The surface that this nanobody covers on its target, an anti-sigma factor antagonist from Streptomycetaceae, is made up of neighbouring helices and adjoining loops, where hydrophobic side chains lie among small polar ones. All structures and changes in binding described here are a model's predictions rather than experimental observations.

The target sequence is MTTLPPPALRITVTRGARELTVDVAGDLDYDTVDHLVETVSEQLARHPEVRGVRLDFAELSWIDSVGLSALLMIHRRTRAVGGVLYLENRPALLERLLRQTGTLGHLTARPGRDEGATGANVT

The starting nanobody is QVQLQESGGGLVQAGGSLRLSCAASAALFRNSLNGWYRQAPGKERAAAAAAFGNSVVFAADSVKGRFTISRDNAKNTVYLQMNSLKPEDTAVYYCAALPASRSLELYWGQGTQVTVSS

Backbone model:
Amino acid sequence: MTTLPPPALRITVTRGARELTVDVAGDLDYDTVDHLVETVSEQLARHPEVRGVRLDFAELSWIDSVGLSALLMIHRRTRAVGGVLYLENRPALLERLLRQTGTLGHLTARPGRDEGATGANVT
Amino acid sequence: QVQLQESGGGLVQAGGSLRLSCAASAALFRNSLNGWYRQAPGKERAAAAAAFGNSVVFAADSVKGRFTISRDNAKNTVYLQMNSLKPEDTAVYYCAALPASRSLELYWGQGTQVTVSS
């Protein structure tokens, strides 16, 4: 048994009238990303009135390529139901990852303002 | 040792097609975000498409509907199918991998030239 059995990721959901705010604390990696993707997907399915998904990374400790892939998937699923994704309070680690991979524009694009964002998901 | 190796570039007429291949080491294929980037003359290197696992997770608006990224898990190979090519697609195309590691290091192939003539 390690020193702490609880999961390395804590997710707190706060829902407004048309917005979903999801606090993402801890590590986004292979062991934890499914929890986040499933949480957001379930909220979008249960609440079709949601038009904004705000991921708050103020307490994000770590993210790797698996975590980035999950953010790209969340973006795709949010856009599929007409919503807009917001990546708020990005720590330096996340900002650097998004810039070096060229995904920042894509993940922060808003409808009607996309000027060559770094792409869209197909699957 | 070469960890990512592109092939399939060349000269093609506008409207034509090319398929790029990227042979990756297992370390740069498994649990990695794999992508294709391109650098046109005088431009910054820019992301064109990316995949994780069996899912396409990104395609740039400039290539959407024309370029398709795919992966062959048995061969540790990433493909970029490029259709309806335009002269503006002329660039050096690079395979890239971001493995799940603490370094967050983006690995690059050597590049393959694609030239689209009018």
């Amino acid at each position: 048994m390690t020193t702490l059995p609880p999961p390395a990721l804590r997710i707190t959901v706060t829902r407004g009238a048309r917005e979903l705010t999801v606090d993402v604390a801890g590590d986004l990696d292979y062991d934890t990303v499914d929890h986040l993707v499933e949480t957001v997907s379930e909220q979008l399915a249960r609440h079709p009135e949601v038009r904004g998904v705000r991921l708050d990374f103020a307490e994000l400790s770590w993210i790797d390529s698996v975590g980035l892939s999950a953010l790209l998937m969340i973006h795709r699923r949010t856009r599929a139901v007409g919503g807009v994704l917001y990546l708020e309070n990005r720590p330096a680690l996340l900002e650097r990852l998004l810039r070096q991979t060229g995904t920042l524009g894509h993940l922060t694009a808003r409808p009607g303002r996309d000027e060559g964002a770094t792409g869209a998901n197909v699957t | 040792q070469v960890q990512l190796q592109e092939s399939g570039g060349g000269l093609v007429q506008a409207g034509g097609s090319l398929r790029l291949s990227c042979a990756a080491s297992a370390a740069l294929f498994r649990n990695s975000l794999n992508g294709w980037y391109r650098q046109a003359p005088g431009k910054e290197r820019a992301a064109a498409a990316a995949a994780f696992g069996n899912s396409v997770v990104f395609a740039a608006d400039s290539v959407k509907g024309r370029f398709t990224i795919s992966r062959d898990n048995a061969k540790n190979t990433v493909y970029l199918q490029m259709n309806s090519l335009k002269p503006e697609d002329t660039a050096v195309y690079y395979c890239a991998a971001l493995p799940a590691s603490r370094s967050l290091e983006l690995y690059w192939g050597q590049g393959t030239q694609v030239t689209v003539s009018s």

Numbering runs sequentially along each chain, without an antibody scheme, and substitutions always refer to the binder. At the outset, CDR1 and CDR2 lie against the target helix bearing S65, V66, L68, S69 and L72, while CDR3 reaches from S65 to the target's loop residues W62 and D64. The binder's framework residue Y37 packs against target T101 and hydrogen-bonds to its backbone. Each trial modifies the working design, the best so far, and is compared with it.

The first trial is L33H+S101Y+L106T. In CDR1, L33 rests on target L68 and L72; in CDR3, S101 grazes target W62 and D64, and L106 grazes target Q100. The variant is a far poorer predicted binder, and the model cannot place it with confidence. A polar histidine may suit the target's leucines badly, although the other substitutions could equally be responsible.

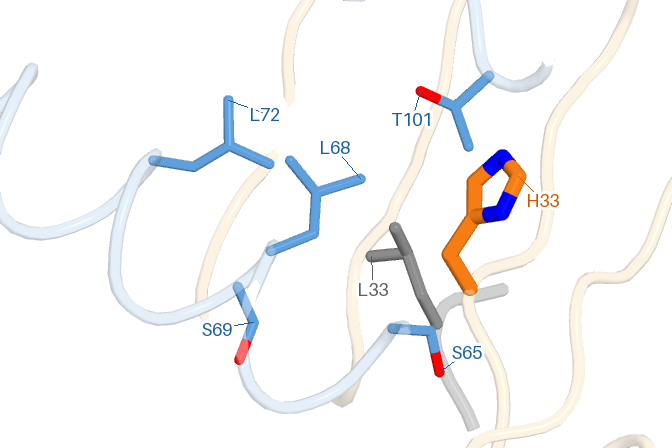
L33H beside target L68 and L72, with the old side chain in gray, the new one in orange and target residues in blue. In every panel, a dashed line is a polar contact in that particular model; a bond that most other predictions lack is treated as absent in the text.

A59M+P99E+L104K alters A59, which has no stable contact, P99, which brushes target S65, and L104, which packs against target W62, D64 and L93. The combination is predicted to be strongly deleterious. No reliable pose emerges, perhaps because two new charges in CDR3 are costly to desolvate near a partly hydrophobic surface.

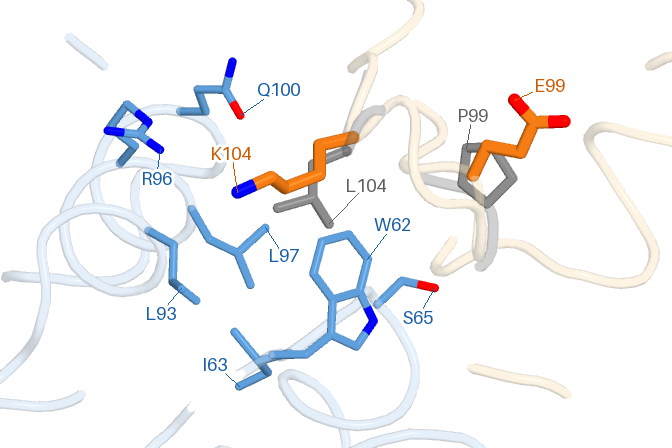
L104K and P99E, with target W62, S65, L93 and L97.

F52G+A59L+P99L changes A59 and P99 again, along with the CDR2 phenylalanine lying on target V66 and S69. It is expected to reduce affinity. G52 scarcely reaches S69, and neither new leucine adds a contact. The binder's L98 and L104 gain packing against target L97, but this apparently does not compensate for the missing ring.

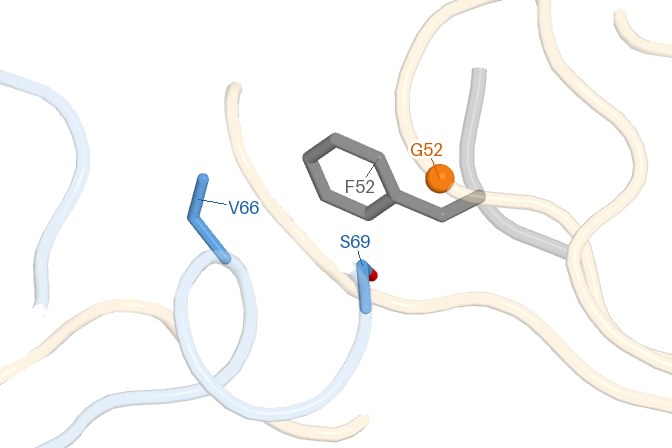
F52G, with target V66 and S69.

In F52Y+A100P+L104N, the residues replaced are F52, on target V66 and S69; A100, whose backbone hydrogen-bonds to target S65; and L104, on target W62, D64 and L93. This variant is a better predicted binder and becomes the working design. The pose shifts, with Y52 keeping the ring's contacts and P100 exchanging the hydrogen bond for packing against target V66. N104 lies against target W62 and L97 and hydrogen-bonds to the backbone of I63. Its amide can satisfy a backbone group as leucine cannot, a plausible gain, though the three effects are not separable.

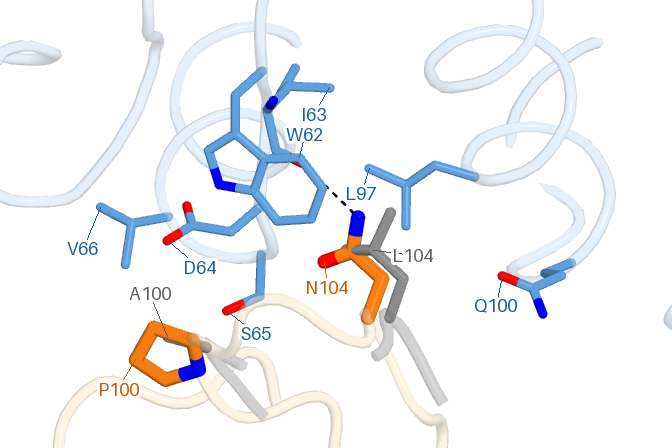
L104N and A100P, with target W62, I63, S65, V66 and L97.

V56I+V57F+S101A enlarges two CDR2 valines, V56 at the edge of target R76 and V57 on target L72 and M73, and trims S101 beside target W62 and D64. The result is inferior by the computed score. I56 now packs against target S69, L72 and M73, but F57 has no steady contact and A101 remains marginal. The ring may be too bulky for the valine's place, leaving its neighbour an imperfect substitute.

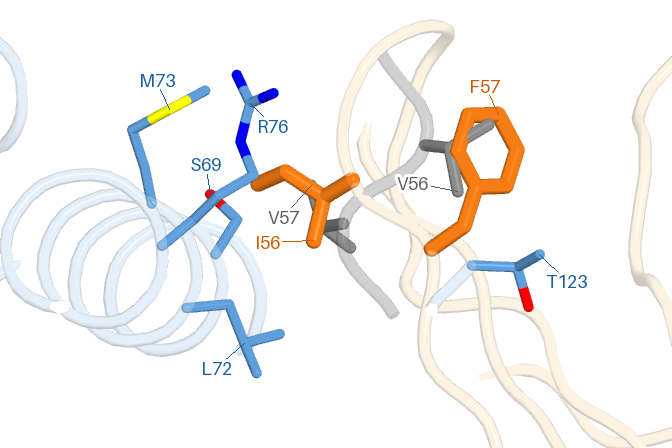
V57F and V56I, with target S69, L72, M73 and R76.

V57A+L98F+P99T involves the same V57 and two CDR3 residues at target S65: L98, which packs against it and bonds to it through the backbone, and P99, which only skims it. The set is predicted to be very harmful. F98 keeps the leucine's interactions and adds target L97 and T101, T99 stays peripheral, and binder P100 gains target D64. However, A57 loses hold of the helix and binder N104 loses target L97. These losses seem to outweigh the extra packing.

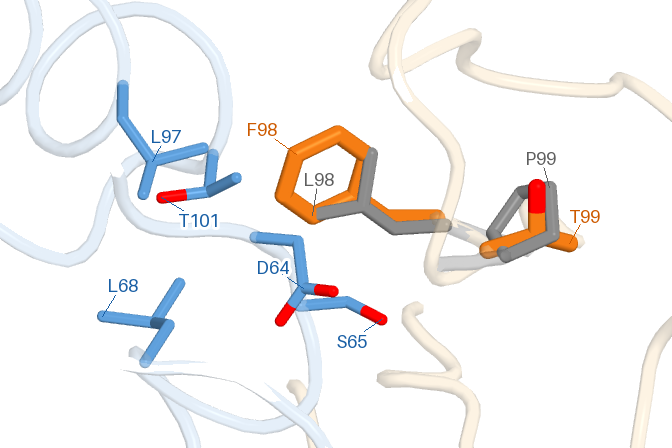
L98F and P99T, with target S65, L97 and T101.

The next trial, V57I+P100Q+R102L, replaces residues that pack against target L72 and M73, V66, and W62, respectively. It yields a poorer predicted binder. I57 retains L72 but trades M73 for S69, while binder L98 picks up target L97. The new glutamine hydrogen-bonds to target D64 and, through its backbone, to S65, but L102 hardly reaches W62. Hydrogen bonds that compete with water may be a poor exchange for packing on V66 and W62.

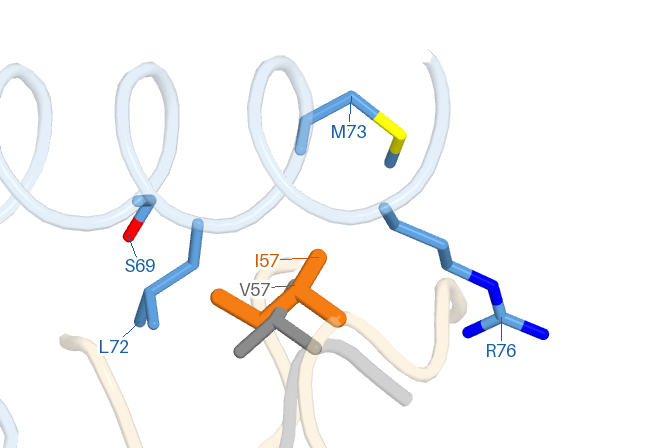
V57I, with target S69, L72 and M73.

N31T+Y52L changes N31 of CDR1, which in the working design rests on target Y30, and Y52, which covers target V66 and S69. The pair is expected to reduce affinity sharply. The binder moves, T31 finds no lasting partner, and L52 touches S69 without V66. Hydrophobicity alone may be insufficient at position 52, where a broad ring spans both residues.

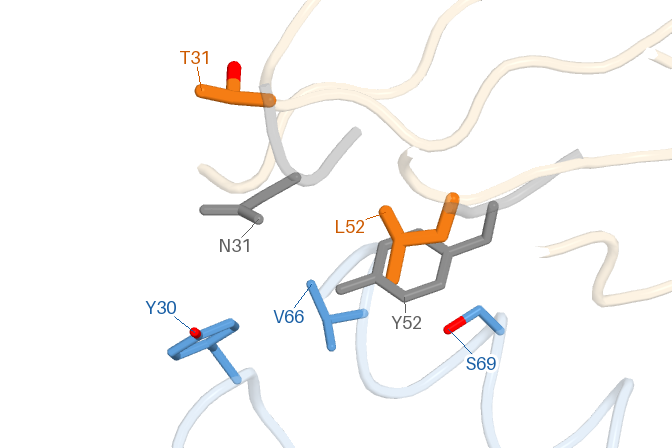
Y52L and N31T, with target Y30, V66 and S69.

Y52D+L98F+S103P alters that tyrosine together with L98, at target S65, and S103, which has no regular contact. By the computed score it is far inferior. The pose is too uncertain for contacts to be assigned. A carboxylate is probably ill suited to covering target V66, and the proline could also distort CDR3.

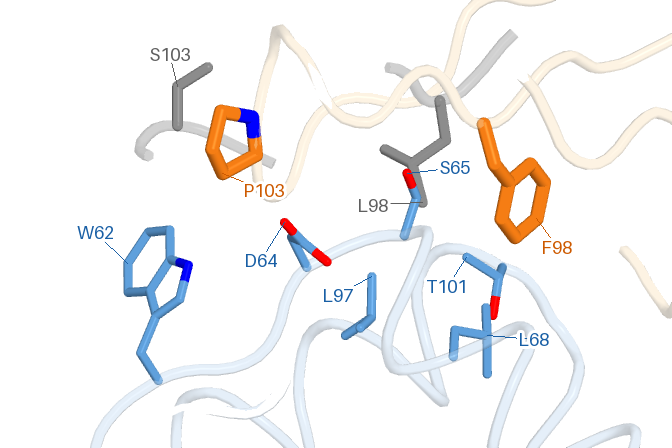
L98F and S103P, with target W62, S65, L97 and T101.

With N31W+Y52I+L98R, the side chains exchanged are those on target Y30, on V66 and S69, and on S65. The change is predicted to be severely deleterious, and again no dependable complex is obtained. Loss of the ring at 52, added bulk at 31 and a charge at 98 are all possible causes.

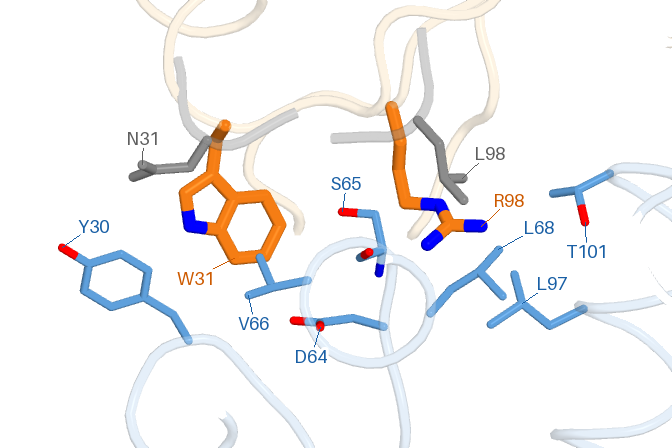
L98R and N31W, with the variant laid onto the earlier design's pose, near target Y30, S65 and L97.

V56P+P100A+L106I concerns V56, which lightly touches target R76, P100, which sits on target V66, and L106, which just reaches target Q100. It is expected to enhance affinity, and all three substitutions pass into the working design. The backbone of P56 hydrogen-bonds to R76, and A100 regains its backbone bond to target S65. I106 packs against target Q100 and T101, suggesting that a side chain branched closer to the backbone fits this helix more snugly.

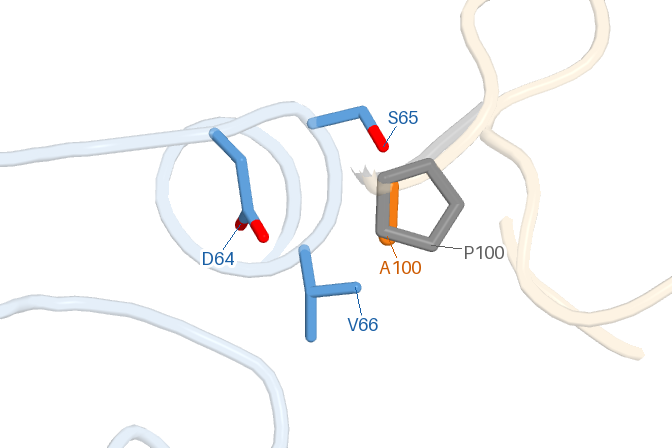
P100A, with target D64, S65 and V66.

P56Y+L98D+P99A replaces the proline bonded to target R76 and the leucine and proline next to target S65. The variant is a much poorer predicted binder. Y56 preserves the backbone bond, A99 loses contact, and D98 hydrogen-bonds to S65 but lies against the like-charged target D64. In the shifted pose, binder L33 moves from target L68 to S65, and I106 gains target L97. The binder's Y37 and A100 lose their hydrogen bonds to target T101 and S65, respectively. Repulsion between the aspartates is a likely source of this rearrangement.

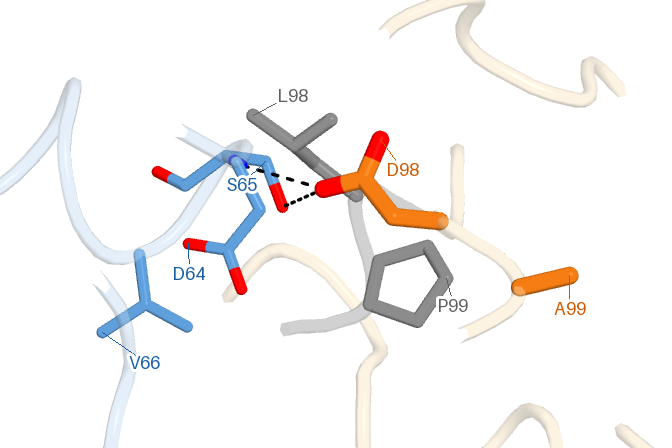
L98D and P99A, with the old binder laid onto the new pose, near target D64, S65 and V66.

Y52S+P56V+P99S acts on the ring over target V66 and S69 and on the prolines at target R76 and S65. It is predicted to be highly harmful. V56 keeps the bond to R76, S99 remains a glancing contact, and binder L98 gains target L97. S52, however, leaves V66 and only brushes S69. As with glycine, a small residue here probably leaves too much of the helix uncovered.

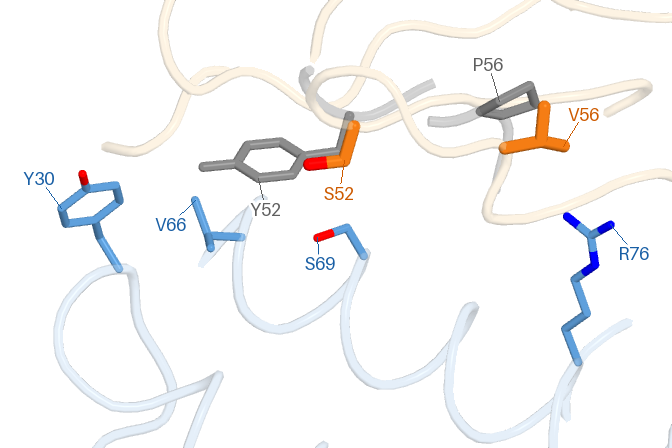
Y52S and P56V, with target V66, S69 and R76.

N31G+Y52F+N104L restores two starting residues and removes the side chain of N31, now in only light contact with target Y30, S65 and V66. Beforehand, Y52 covers target V66 and S69, and N104 packs against target W62 and L97 while bonding to the I63 backbone. A large reduction in affinity is expected. F52 makes the same contacts as tyrosine, and G31 loses only the touch on Y30. L104 lies on target W62 and D64, without the hydrogen bond or L97. This points to the asparagine's value, although glycine may also loosen CDR1.

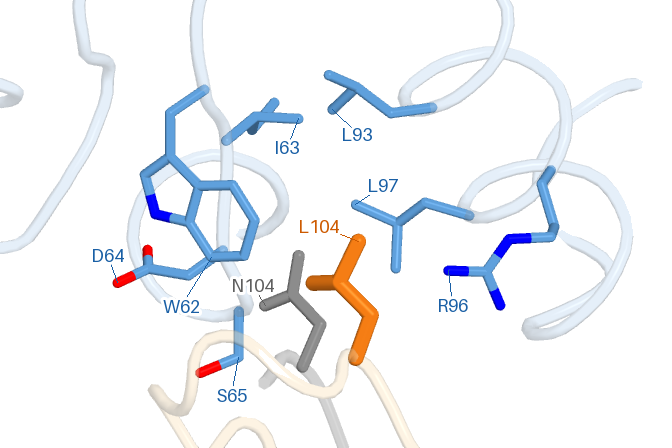
N104L, with target W62, I63, D64 and L97.

In L33H+F58Y+A100L, the outgoing residues are L33, on target L68; F58 of CDR2, on target L72 and H106; and A100, backbone-bonded to target S65. The variant proves far inferior by the computed score and has no trustworthy pose. Both variants carrying H33 behave this way, consistent with a need for a nonpolar residue there, but neither isolates it.

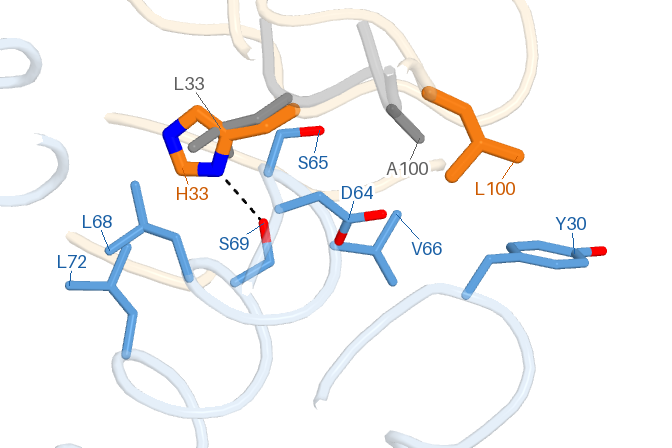
L33H and A100L, with target S65, V66, L68 and L72.

F58G+I106E removes the phenyl ring from target L72 and H106 and puts an acid in place of the isoleucine on target Q100 and T101. This is predicted to be strongly deleterious. The model finds no convincing placement, plausibly because two separate hydrophobic contacts are given up at once.

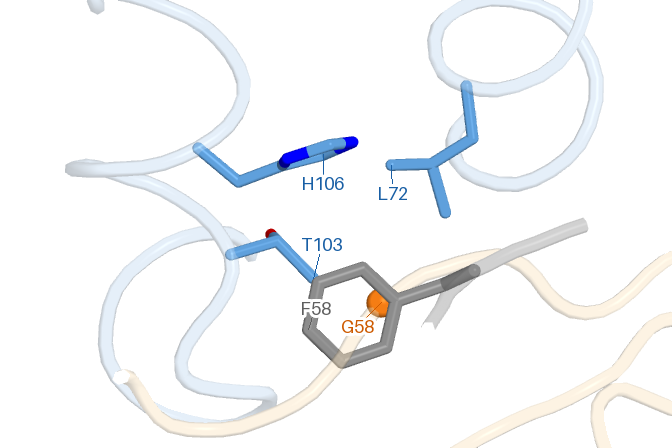
F58G, with target L72, T103 and H106.

P56V+A100P reverts two residues whose backbones hydrogen-bond to the target, at R76 and S65 respectively. The pair is predicted to be beneficial and is adopted. V56 keeps the bond to R76, which therefore does not require proline, while P100 again trades the S65 bond for packing against target V66. That packing, or a stiffer CDR3, may account for the gain, though the valine could contribute.

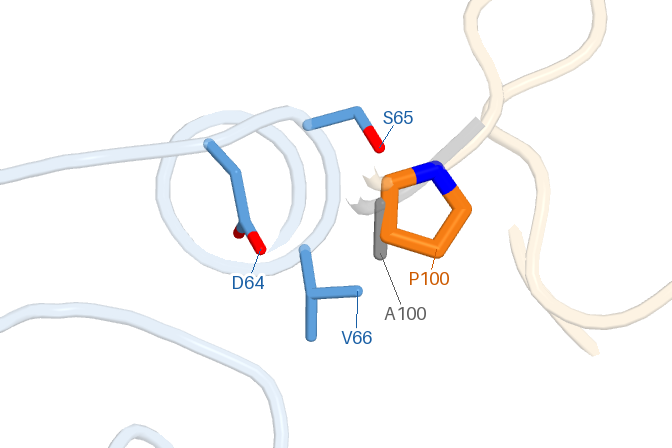
A100P, with target D64, S65 and V66.

This last working design is the best overall, a far better predicted binder than the start, with a confidently modelled interface. It carries F52Y+A100P+L104N+L106I. Since it differs from the fourth trial's design only by L106I and is superior by the computed score, that substitution can be credited individually.

Its sequence is QVQLQESGGGLVQAGGSLRLSCAASAALFRNSLNGWYRQAPGKERAAAAAAYGNSVVFAADSVKGRFTISRDNAKNTVYLQMNSLKPEDTAVYYCAALPPSRSNEIYWGQGTQVTVSS

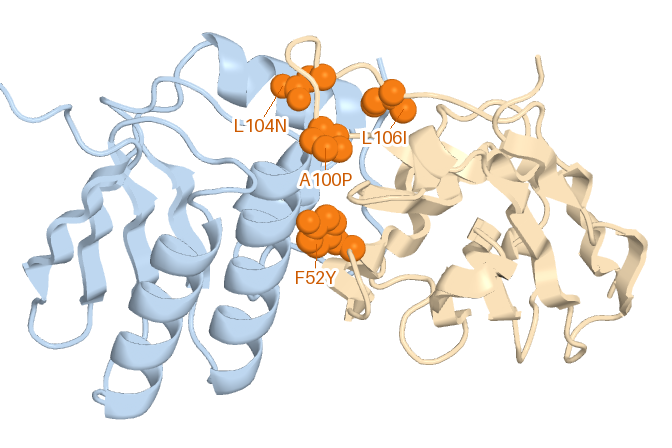
The final complex, with the target in pale blue, the binder in pale orange and side chains that differ from the start as orange spheres.

The predictions favor a binder that covers the target's hydrophobic patches with closely fitting side chains and places a few hydrogen bonds among them. Along the main helix, this means an aromatic residue at binder position 52 over target V66 and S69, leucine at 33 on L68, valine at 57 on L72, and phenylalanine at 58 reaching target H106. Binder Y37 holds target T101, and the backbone at 56 meets target R76. In CDR3, the favored residues are leucine at 98 on target S65, proline at 100 on V66, arginine at 102 on W62, asparagine at 104 for the I63 backbone, and isoleucine at 106 against target Q100 and T101. Although most of the evidence comes from combined substitutions, the predictions argue against nonaromatic residues at 52, resizing the valine at 57, polar or tiny replacements at 33 and 58, and new charges in CDR3, particularly an acid beside target D64.